Interviewer: The target is the NAD-binding component of a bacterial K+ transport system.

Target sequence: MDKEYVVIGLGRFGGSIVRELNALDMDVMAIDSNEARVNEYSDIATHAVVADTTDEAVMKSLGIRNFDHVIVAIGENIQSSTLTTLILKELGVKKVNSQSAK

Starting minibinder: MTVTFESSVAVVTKKEVRVWVLPQKNKDDKDEIVVIVTRRPKKPGTKVTVDVDSEGLKTTATGTLDKKGKVRFDVPVKNVKNFSGTVTVFD

Co-folded model of the target and the binder:
């Protein structure tokens, strides 16, 4: 059973995913560009990181390609969501799920 | 139990233990790695040590698993692309 997840975007939808995964005893890396959002989840997620996920060099430095399960939950900026998803696929992440926050 | 890791792998799993190894800059803008160790089932209080070697810079750190079965180490490295290490979990 896969127990490692990355959640990008910590709005209402992404945050609910982080909480649910934590309640299921999954290990979760939570990522958002907004420091206050990251701080909100620093005690719930296994690791919480402030990062601009539309920057490929940043994504490489995080070692994101070594995670098999990445959920893109950037709900209100489709350009950022699309670019983040494209970068993840170019870096070789096998399972990328992109979901709108609603 | 011991788990080895190196700079080419960000997640290593061995039985009950998972080790995450993530690059980071500290407050002085110097390179380090974050080594996060989790265990399932949880055993809070379990002693964990990490030994890291990055191009001759050797660091040993000790901690204990918290109530979530997790412990974090921030470890200096000479090169975030060239290190290796060992996590020992005393379970």
């Amino acid at each position: 059973m896969d127990k490692e997840y990355v959640v990008i975007g910590l709005g209402r939808f992404g945050g609910s995913i982080v909480r649910e995964l934590n309640a299921l005893d999954m290990d979760v890396m939570a990522i958002d560009s907004n420091e206050a959002r990251v701080n909100e989840y620093s005690d719930i997620a296994t690791h919480a990181v402030v990062a601009d996920t539309t920057d490929e060099a940043v994504m490489k430095s995080l070692g994101i390609r070594n995670f098999d399960h990445v959920i893109v939950a950037i709900g209100e900026n489709i350009q950022s969501s699309t670019l983040t998803t494209l970068i993840l696929k170019e870096l070789g992440v096998k399972k990328v799920n992109s979901q709108s926050a609603k | 139990m011991t788990v080895t890791f190196e700079s080419s792998v960000a997640v290593v799993t061995k039985k009950e233990v998972r080790v995450w190894v993530l690059p980071q800059k500290n407050k002085d803008d110097k390179d380090e790695i974050v080594v996060i160790v989790t265990r399932r089932p949880k055993k809070p209080g379990t002693k964990v040590t990490v030994d890291v070697d990055s191009e001759g810079l050797k660091t040993t750190a000790t901690g204990t698993l918290d109530k979530k079965g997790k412990v974090r180490f921030d470890v200096p490295v000479k090169n975030v692309k060239n290190f290796s290490g060992t996590v020992t979990v005393f379970d």

All structures and binding changes here are computed predictions, not laboratory measurements.

The first step is R18K in the binder. What happens?

Designer: It is predicted to bind about as well as the starting design, which stays as the baseline. Arg18, on the binder's third strand, lies against the target's Glu4 and forms a salt bridge with it. Lysine keeps the positive charge and both interactions, although the binder's Thr13 loses its hydrogen bond to that glutamate.

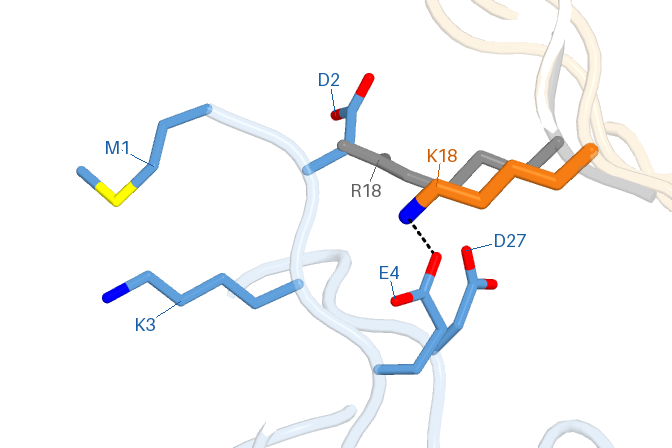
R18K, with the old side chain in gray, the new one in orange, and target residues including Glu4 and Asp27 in blue. Here and below, any dashes link polar atoms that lie close in one sampled model; the text counts only contacts that most of the models share.

Interviewer: What about V11I+L22I+P23A+T38I?

Designer: This combination outperforms the start in silico and becomes the baseline. The larger Ile11 adds the target's Asn66 to its contacts with Glu4 and Phe67. Ile22 keeps target His47 but loses Met29, Ala23 only grazes target Ser61, and Ile38 rests on target Asp27 without threonine's hydrogen bond. Elsewhere, the binder's Gln24 gains a hydrogen bond to His47. The gains may outweigh the losses, but no single mutation can take the credit.

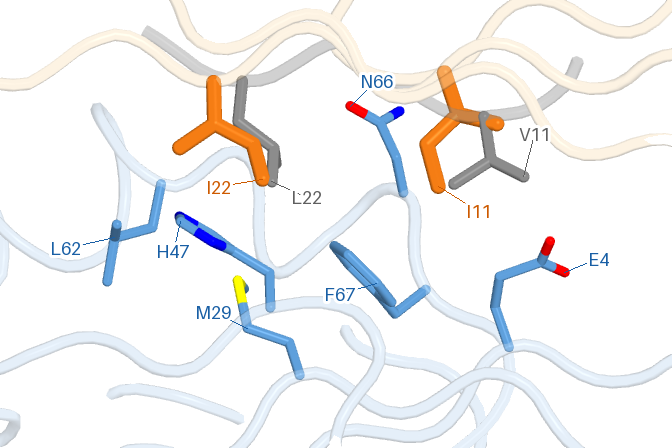
V11I and L22I with target Glu4, Met29, His47, Leu62, Asn66 and Phe67.

Interviewer: How does Q24M+R40K+K70E+R72L fare?

Designer: It is predicted to bind far worse, with no reliable placement on the target. In the baseline, Gln24 hydrogen-bonds to target His47, which Arg72 brushes. The loop residue Arg40 pairs with target Asp25 and Asp27, and Lys70 also pairs with Asp27. Methionine gives up the polar group and Glu70 reverses a charge beside an acidic patch, so either could contribute.

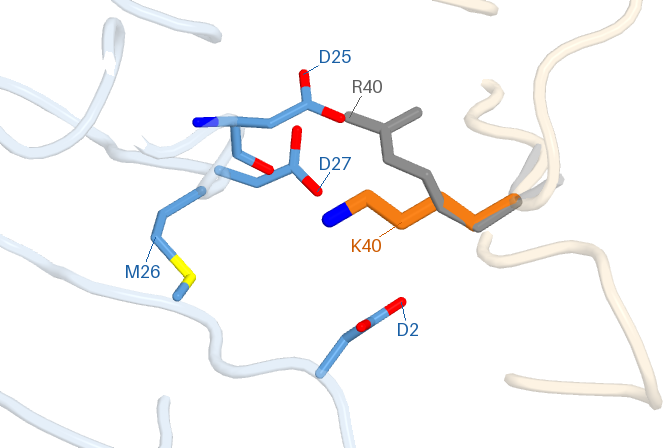
R40K, overlaid on the earlier pose, with target Asp2, Asp25, Met26 and Asp27.

Interviewer: And R18D+A23V+Q24H?

Designer: That underperforms by a wide margin in silico. Asp18 replaces the salt bridge with a negative charge close to the target's Glu4 and Asp27, which probably repel it. His24 loses the hydrogen bond to target His47, while Val23, like alanine, hardly reaches target Ser61. The baseline stands.

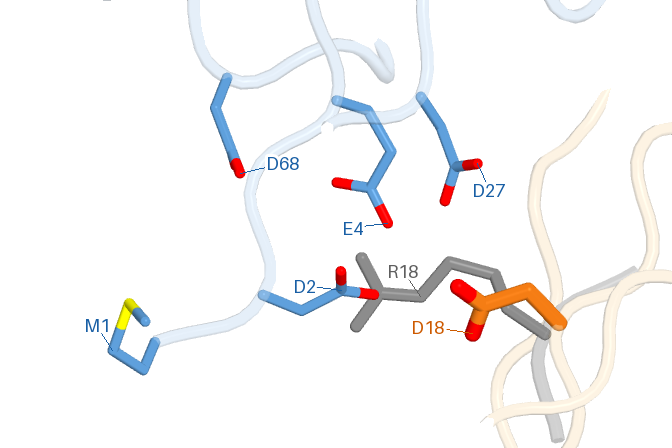
R18D with target residues including Glu4, Asp27 and Asp68.

Interviewer: What comes of A10D+I22V+Q24I+K68N?

Designer: Predicted binding is much worse, and the complex is too uncertain to show new contacts. Before the change, Ala10 sits against target Gly63 and Asn66, Ile22 and Gln24 engage target His47, and Lys68 only skims the surface. Crowding a charge into alanine's place or weakening the His47 contacts could be costly, but this step cannot separate them.

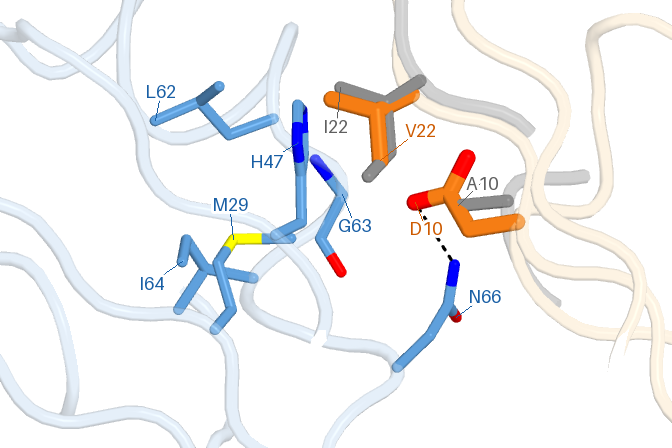
A10D and I22V with target residues including His47, Gly63 and Asn66.

Interviewer: Next is R18D+W20I+V75A. What is the result?

Designer: It also falls far below the baseline in silico and yields no dependable complex. The binder's Trp20, on the third strand, ordinarily hydrogen-bonds to target Glu4 and spreads across Asp27, Val28, Met29, Thr46 and Phe67. Isoleucine is unlikely to cover that surface, and Asp18 again reverses a paired charge. Val75 has no lasting target contact to lose.

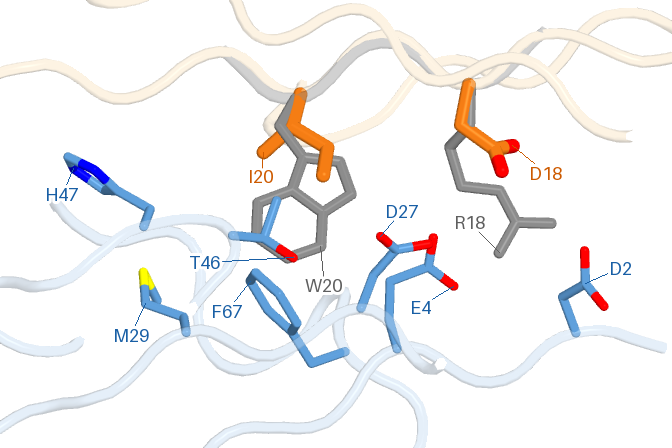
W20I and R18D, overlaid on the earlier pose, with target residues including Glu4, Asp27, Met29 and Phe67.

Interviewer: What does I11T do by itself?

Designer: It is predicted to bind worse, so Ile11 stays. On the binder's second strand, isoleucine touches the target's Glu4, Asn66 and Phe67, whereas threonine keeps only Phe67. The binder's Gln24 also loses its bond to target His47. A smaller, more polar side chain seems to fill this site less well.

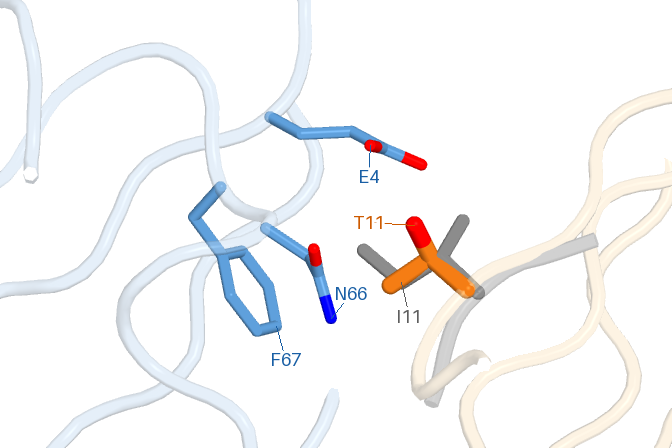
I11T with target Glu4, Asn66 and Phe67.

Interviewer: And R18K on the present baseline?

Designer: This time it is predicted to bind better, and it is carried forward. Where arginine pairs with target Glu4 alone, Lys18 forms salt bridges with both Glu4 and Asp27. The binder's Trp20 also picks up target His47, and Ile22 reaches target Leu62. The same mutation makes no Asp27 bridge in the starting design, which suggests that its value depends on the surrounding residues.

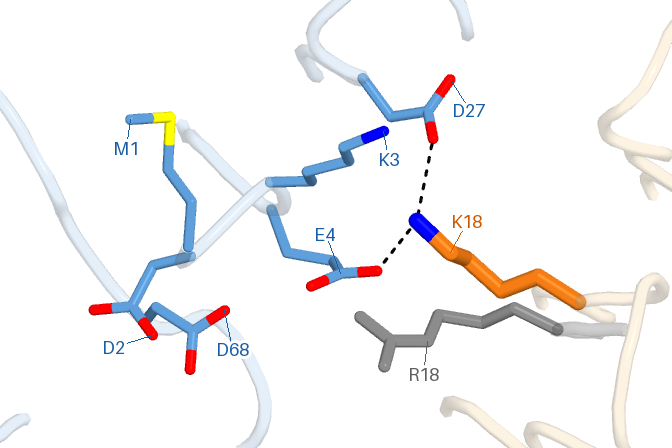
R18K with target residues including Glu4, Asp27 and Asp68.

Interviewer: What about K81D?

Designer: Predicted binding is essentially unchanged, and the baseline keeps Lys81. Neither residue makes steady contact with the target from this binder loop, which may be why a charge reversal is tolerated here.

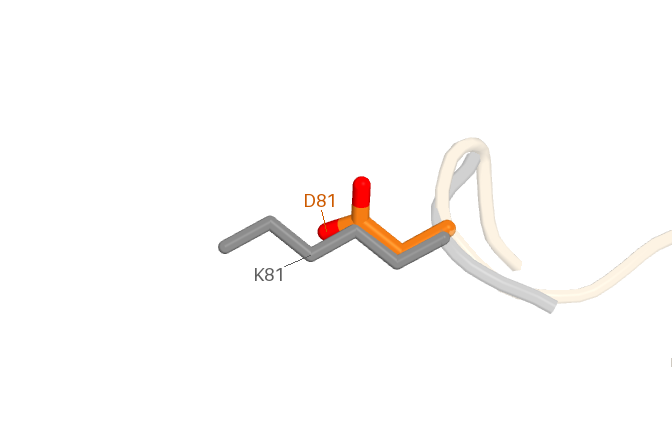
K81D, with no target residue near enough to draw.

Interviewer: How does I33L compare?

Designer: It outperforms the baseline in silico and is kept. Position 33 is on the binder's fourth strand, and neither isoleucine nor leucine engages the target consistently. The contacts do not explain this gain.

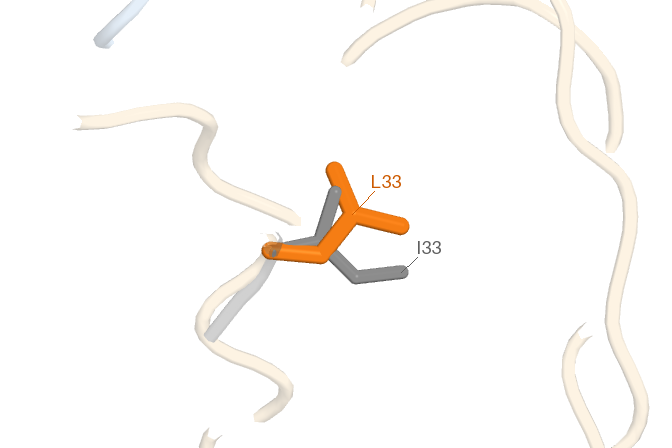
I33L, with no target residue within drawing range.

Interviewer: What happens with W20F+I38T+T62S?

Designer: The variant is predicted to bind far worse. Phe20 is still aromatic, but it loses tryptophan's hydrogen bond to target Glu4 and its contacts with Val28, Met29 and His47. Thr38 only grazes target Asp27 and Thr46, where isoleucine sits snugly, and binder position 62 has no steady contact either way. Reduced coverage is a plausible cause, though these mutations are not separated.

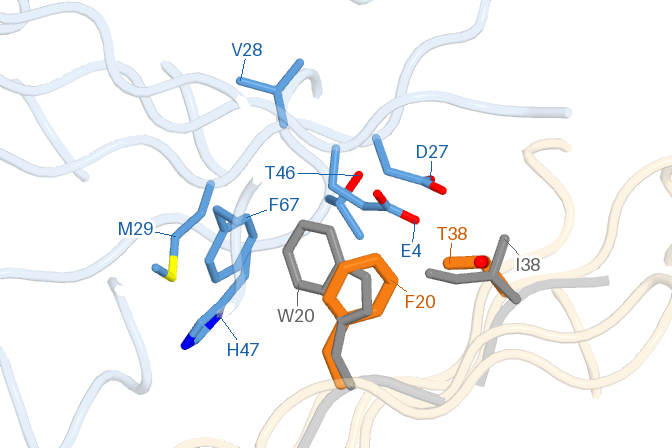
W20F and I38T with target Glu4, Asp27, Val28, Met29, Thr46, His47 and Phe67.

Interviewer: And with A10G+I11V+K18Q+R72M?

Designer: In silico, it underperforms badly. Val11 keeps target Phe67 but loses Glu4 and Asn66. Neutral Gln18 hydrogen-bonds to target Glu4 in place of lysine's salt bridges, and Met72 gives up the hydrogen bond that Arg72 now makes to target His47. Gly10, like alanine, makes only marginal contact. Losses in packing and charge pairing probably add up.

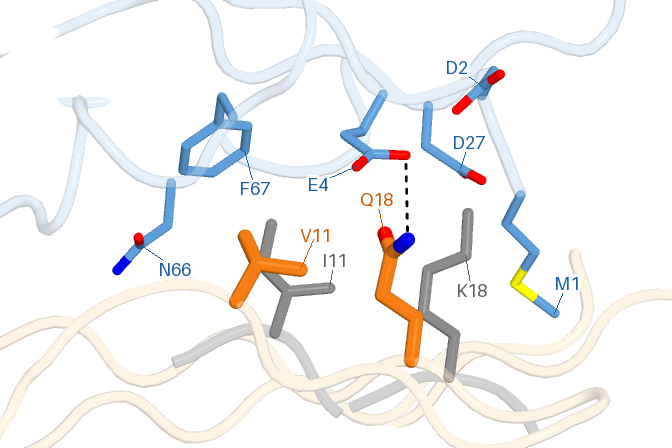
I11V and K18Q with target residues including Glu4, Asp27, Asn66 and Phe67.

Interviewer: What does W20L do alone?

Designer: It is predicted to bind far worse, and no credible bound arrangement emerges. This isolates the binder's Trp20, whose ring system spans target Asp27, Val28, Met29, Thr46, His47 and Phe67 while hydrogen-bonding to Glu4. Leucine is hydrophobic too, so I infer that the site needs tryptophan's breadth and flat shape as well.

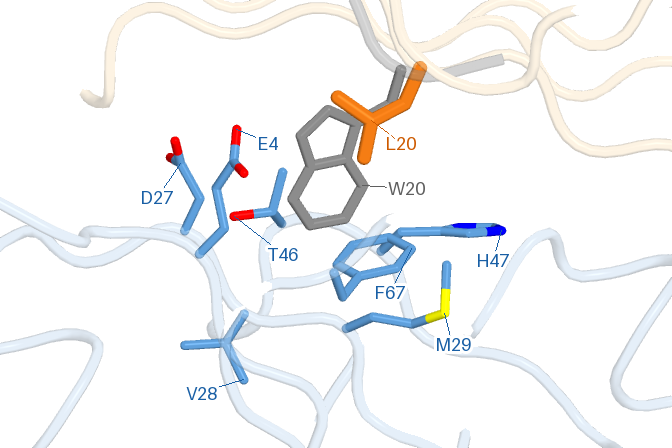
W20L with target residues including Glu4, Met29, His47 and Phe67.

Interviewer: How does V12I+K15G+Q24E turn out?

Designer: It outperforms the baseline in silico, and all three mutations are carried forward. Glu24 preserves glutamine's hydrogen bond to target His47 and adds contact with Leu62. Binder positions 12 and 15 have no steady target contact before or after. Some contacts go, including the bond from the binder's Trp20 to target Glu4. A carboxylate is a good acceptor for histidine, making Glu24 a plausible contributor, but its effect is not isolated.

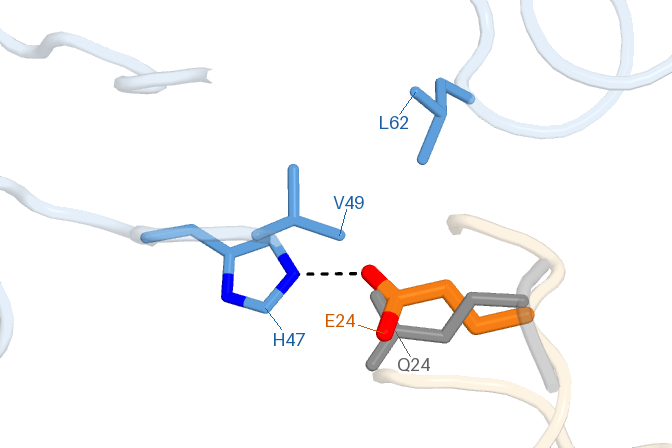
Q24E with target His47, Val49 and Leu62.

Interviewer: What about A23S?

Designer: The prediction is roughly level, so Ala23 stays. Its backbone already hydrogen-bonds to the target's Ser61, in a helix. Serine keeps those bonds and trades alanine's packing for a side-chain bond to the Ser61 backbone. The main chain may be doing most of the work here.

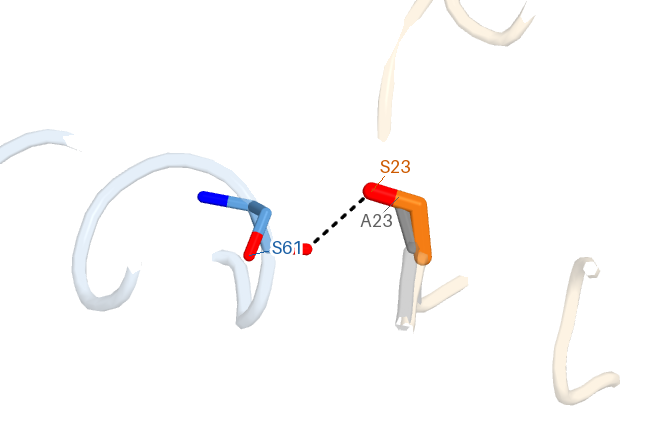
A23S with target Ser61.

Interviewer: And V34T?

Designer: It about matches the baseline in silico and is not kept. On the binder's fourth strand, Thr34 settles against target His47, which valine only brushes, but the binder's Arg72 loses its hydrogen bond to that histidine. The two changes may cancel.

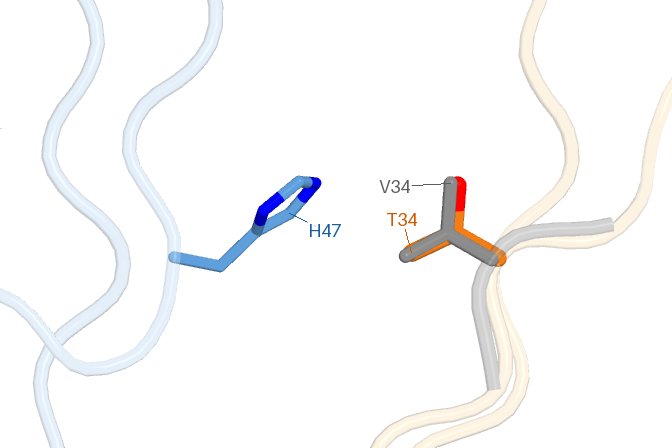
V34T with target His47.

Interviewer: How does W20L fare on this baseline?

Designer: Again it is predicted to bind far worse, without a trustworthy placement. Here Trp20 covers the same target surface but has no hydrogen bond to Glu4 to lose. That strengthens the inference that broad packing is its main contribution.

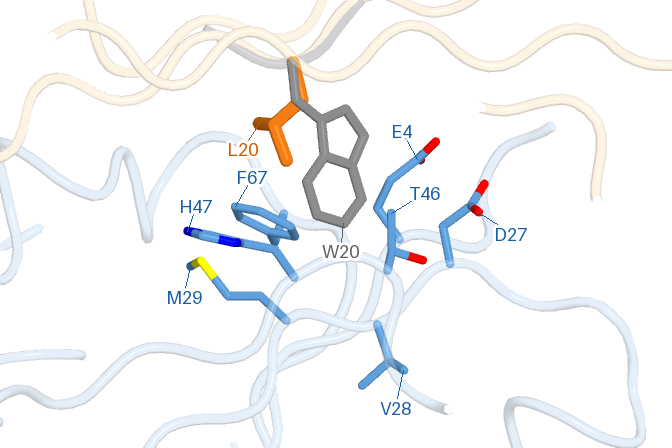
W20L, overlaid on the earlier pose, with target residues including Met29, Thr46, His47 and Phe67.

Interviewer: What is the effect of E24H?

Designer: It underperforms in silico, so Glu24 stays. Histidine loses both the hydrogen bond to target His47 and the contact with Leu62, and the neighbouring binder residue Ala23 loses a backbone hydrogen bond to target Ser61. His24 also lacks steady contact in the earlier combination, suggesting that its ring cannot reproduce the reach and bonding geometry of glutamine or glutamate.

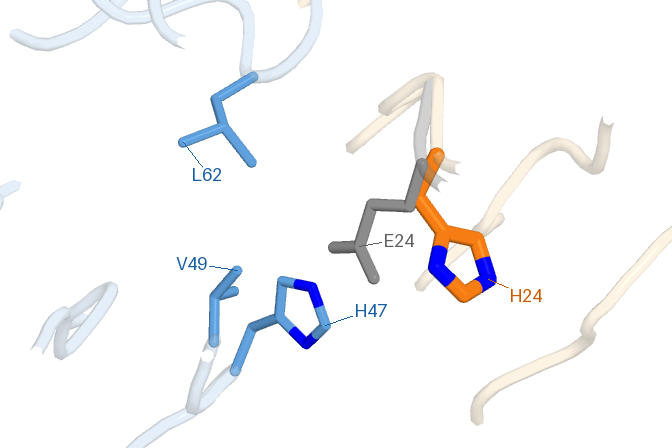
E24H with target His47, Val49 and Leu62.

Interviewer: Which design is best overall?

Designer: The one carrying V11I+V12I+K15G+R18K+L22I+P23A+Q24E+I33L+T38I. It is predicted to bind far better than the start, and its interface is modelled with confidence.

Final sequence: MTVTFESSVAIITKGEVKVWVIAEKNKDDKDELVVIVIRRPKKPGTKVTVDVDSEGLKTTATGTLDKKGKVRFDVPVKNVKNFSGTVTVFD

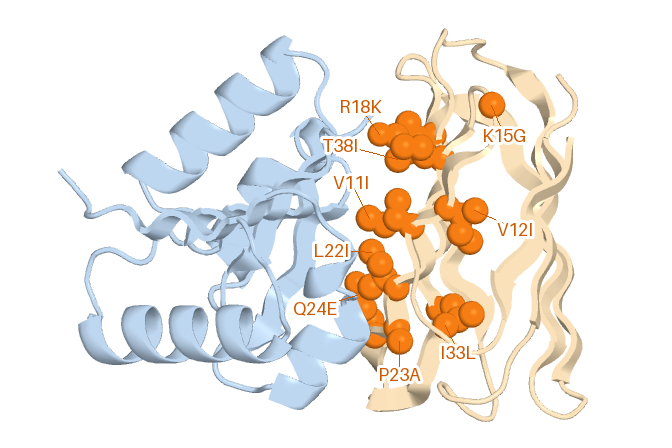
The whole final complex, with the target in pale blue, the binder in pale orange and the side chains that differ from the start as orange spheres.

Interviewer: So what does this target want from a binder?

Designer: The predictions favor a face of strands centred on Trp20, whose broad aromatic side chain covers the target surface around Met29, Thr46, His47 and Phe67. Nearby, they favor isoleucine at binder position 11, reaching target Glu4, Asn66 and Phe67. Ile22 against target Leu62 and Ile38 against target Asp27 and Thr46 extend the packing, although neither is tested alone.

The target's acidic patch appears to want positive partners: the binder's Lys18 for Glu4 and Asp27, Arg40 for Asp25 and Asp27, and Lys70 for Asp27. For target His47, the favored design offers hydrogen bonds from Arg72 and from a flexible acceptor, Glu24. At binder position 23, either alanine or serine lets the backbone bond to target Ser61.

The predictions argue against shrinking Trp20, putting threonine at binder position 11 or putting histidine at 24. Acidic residues at binder positions 18 and 70 also look best avoided, though that evidence comes only from combined mutations.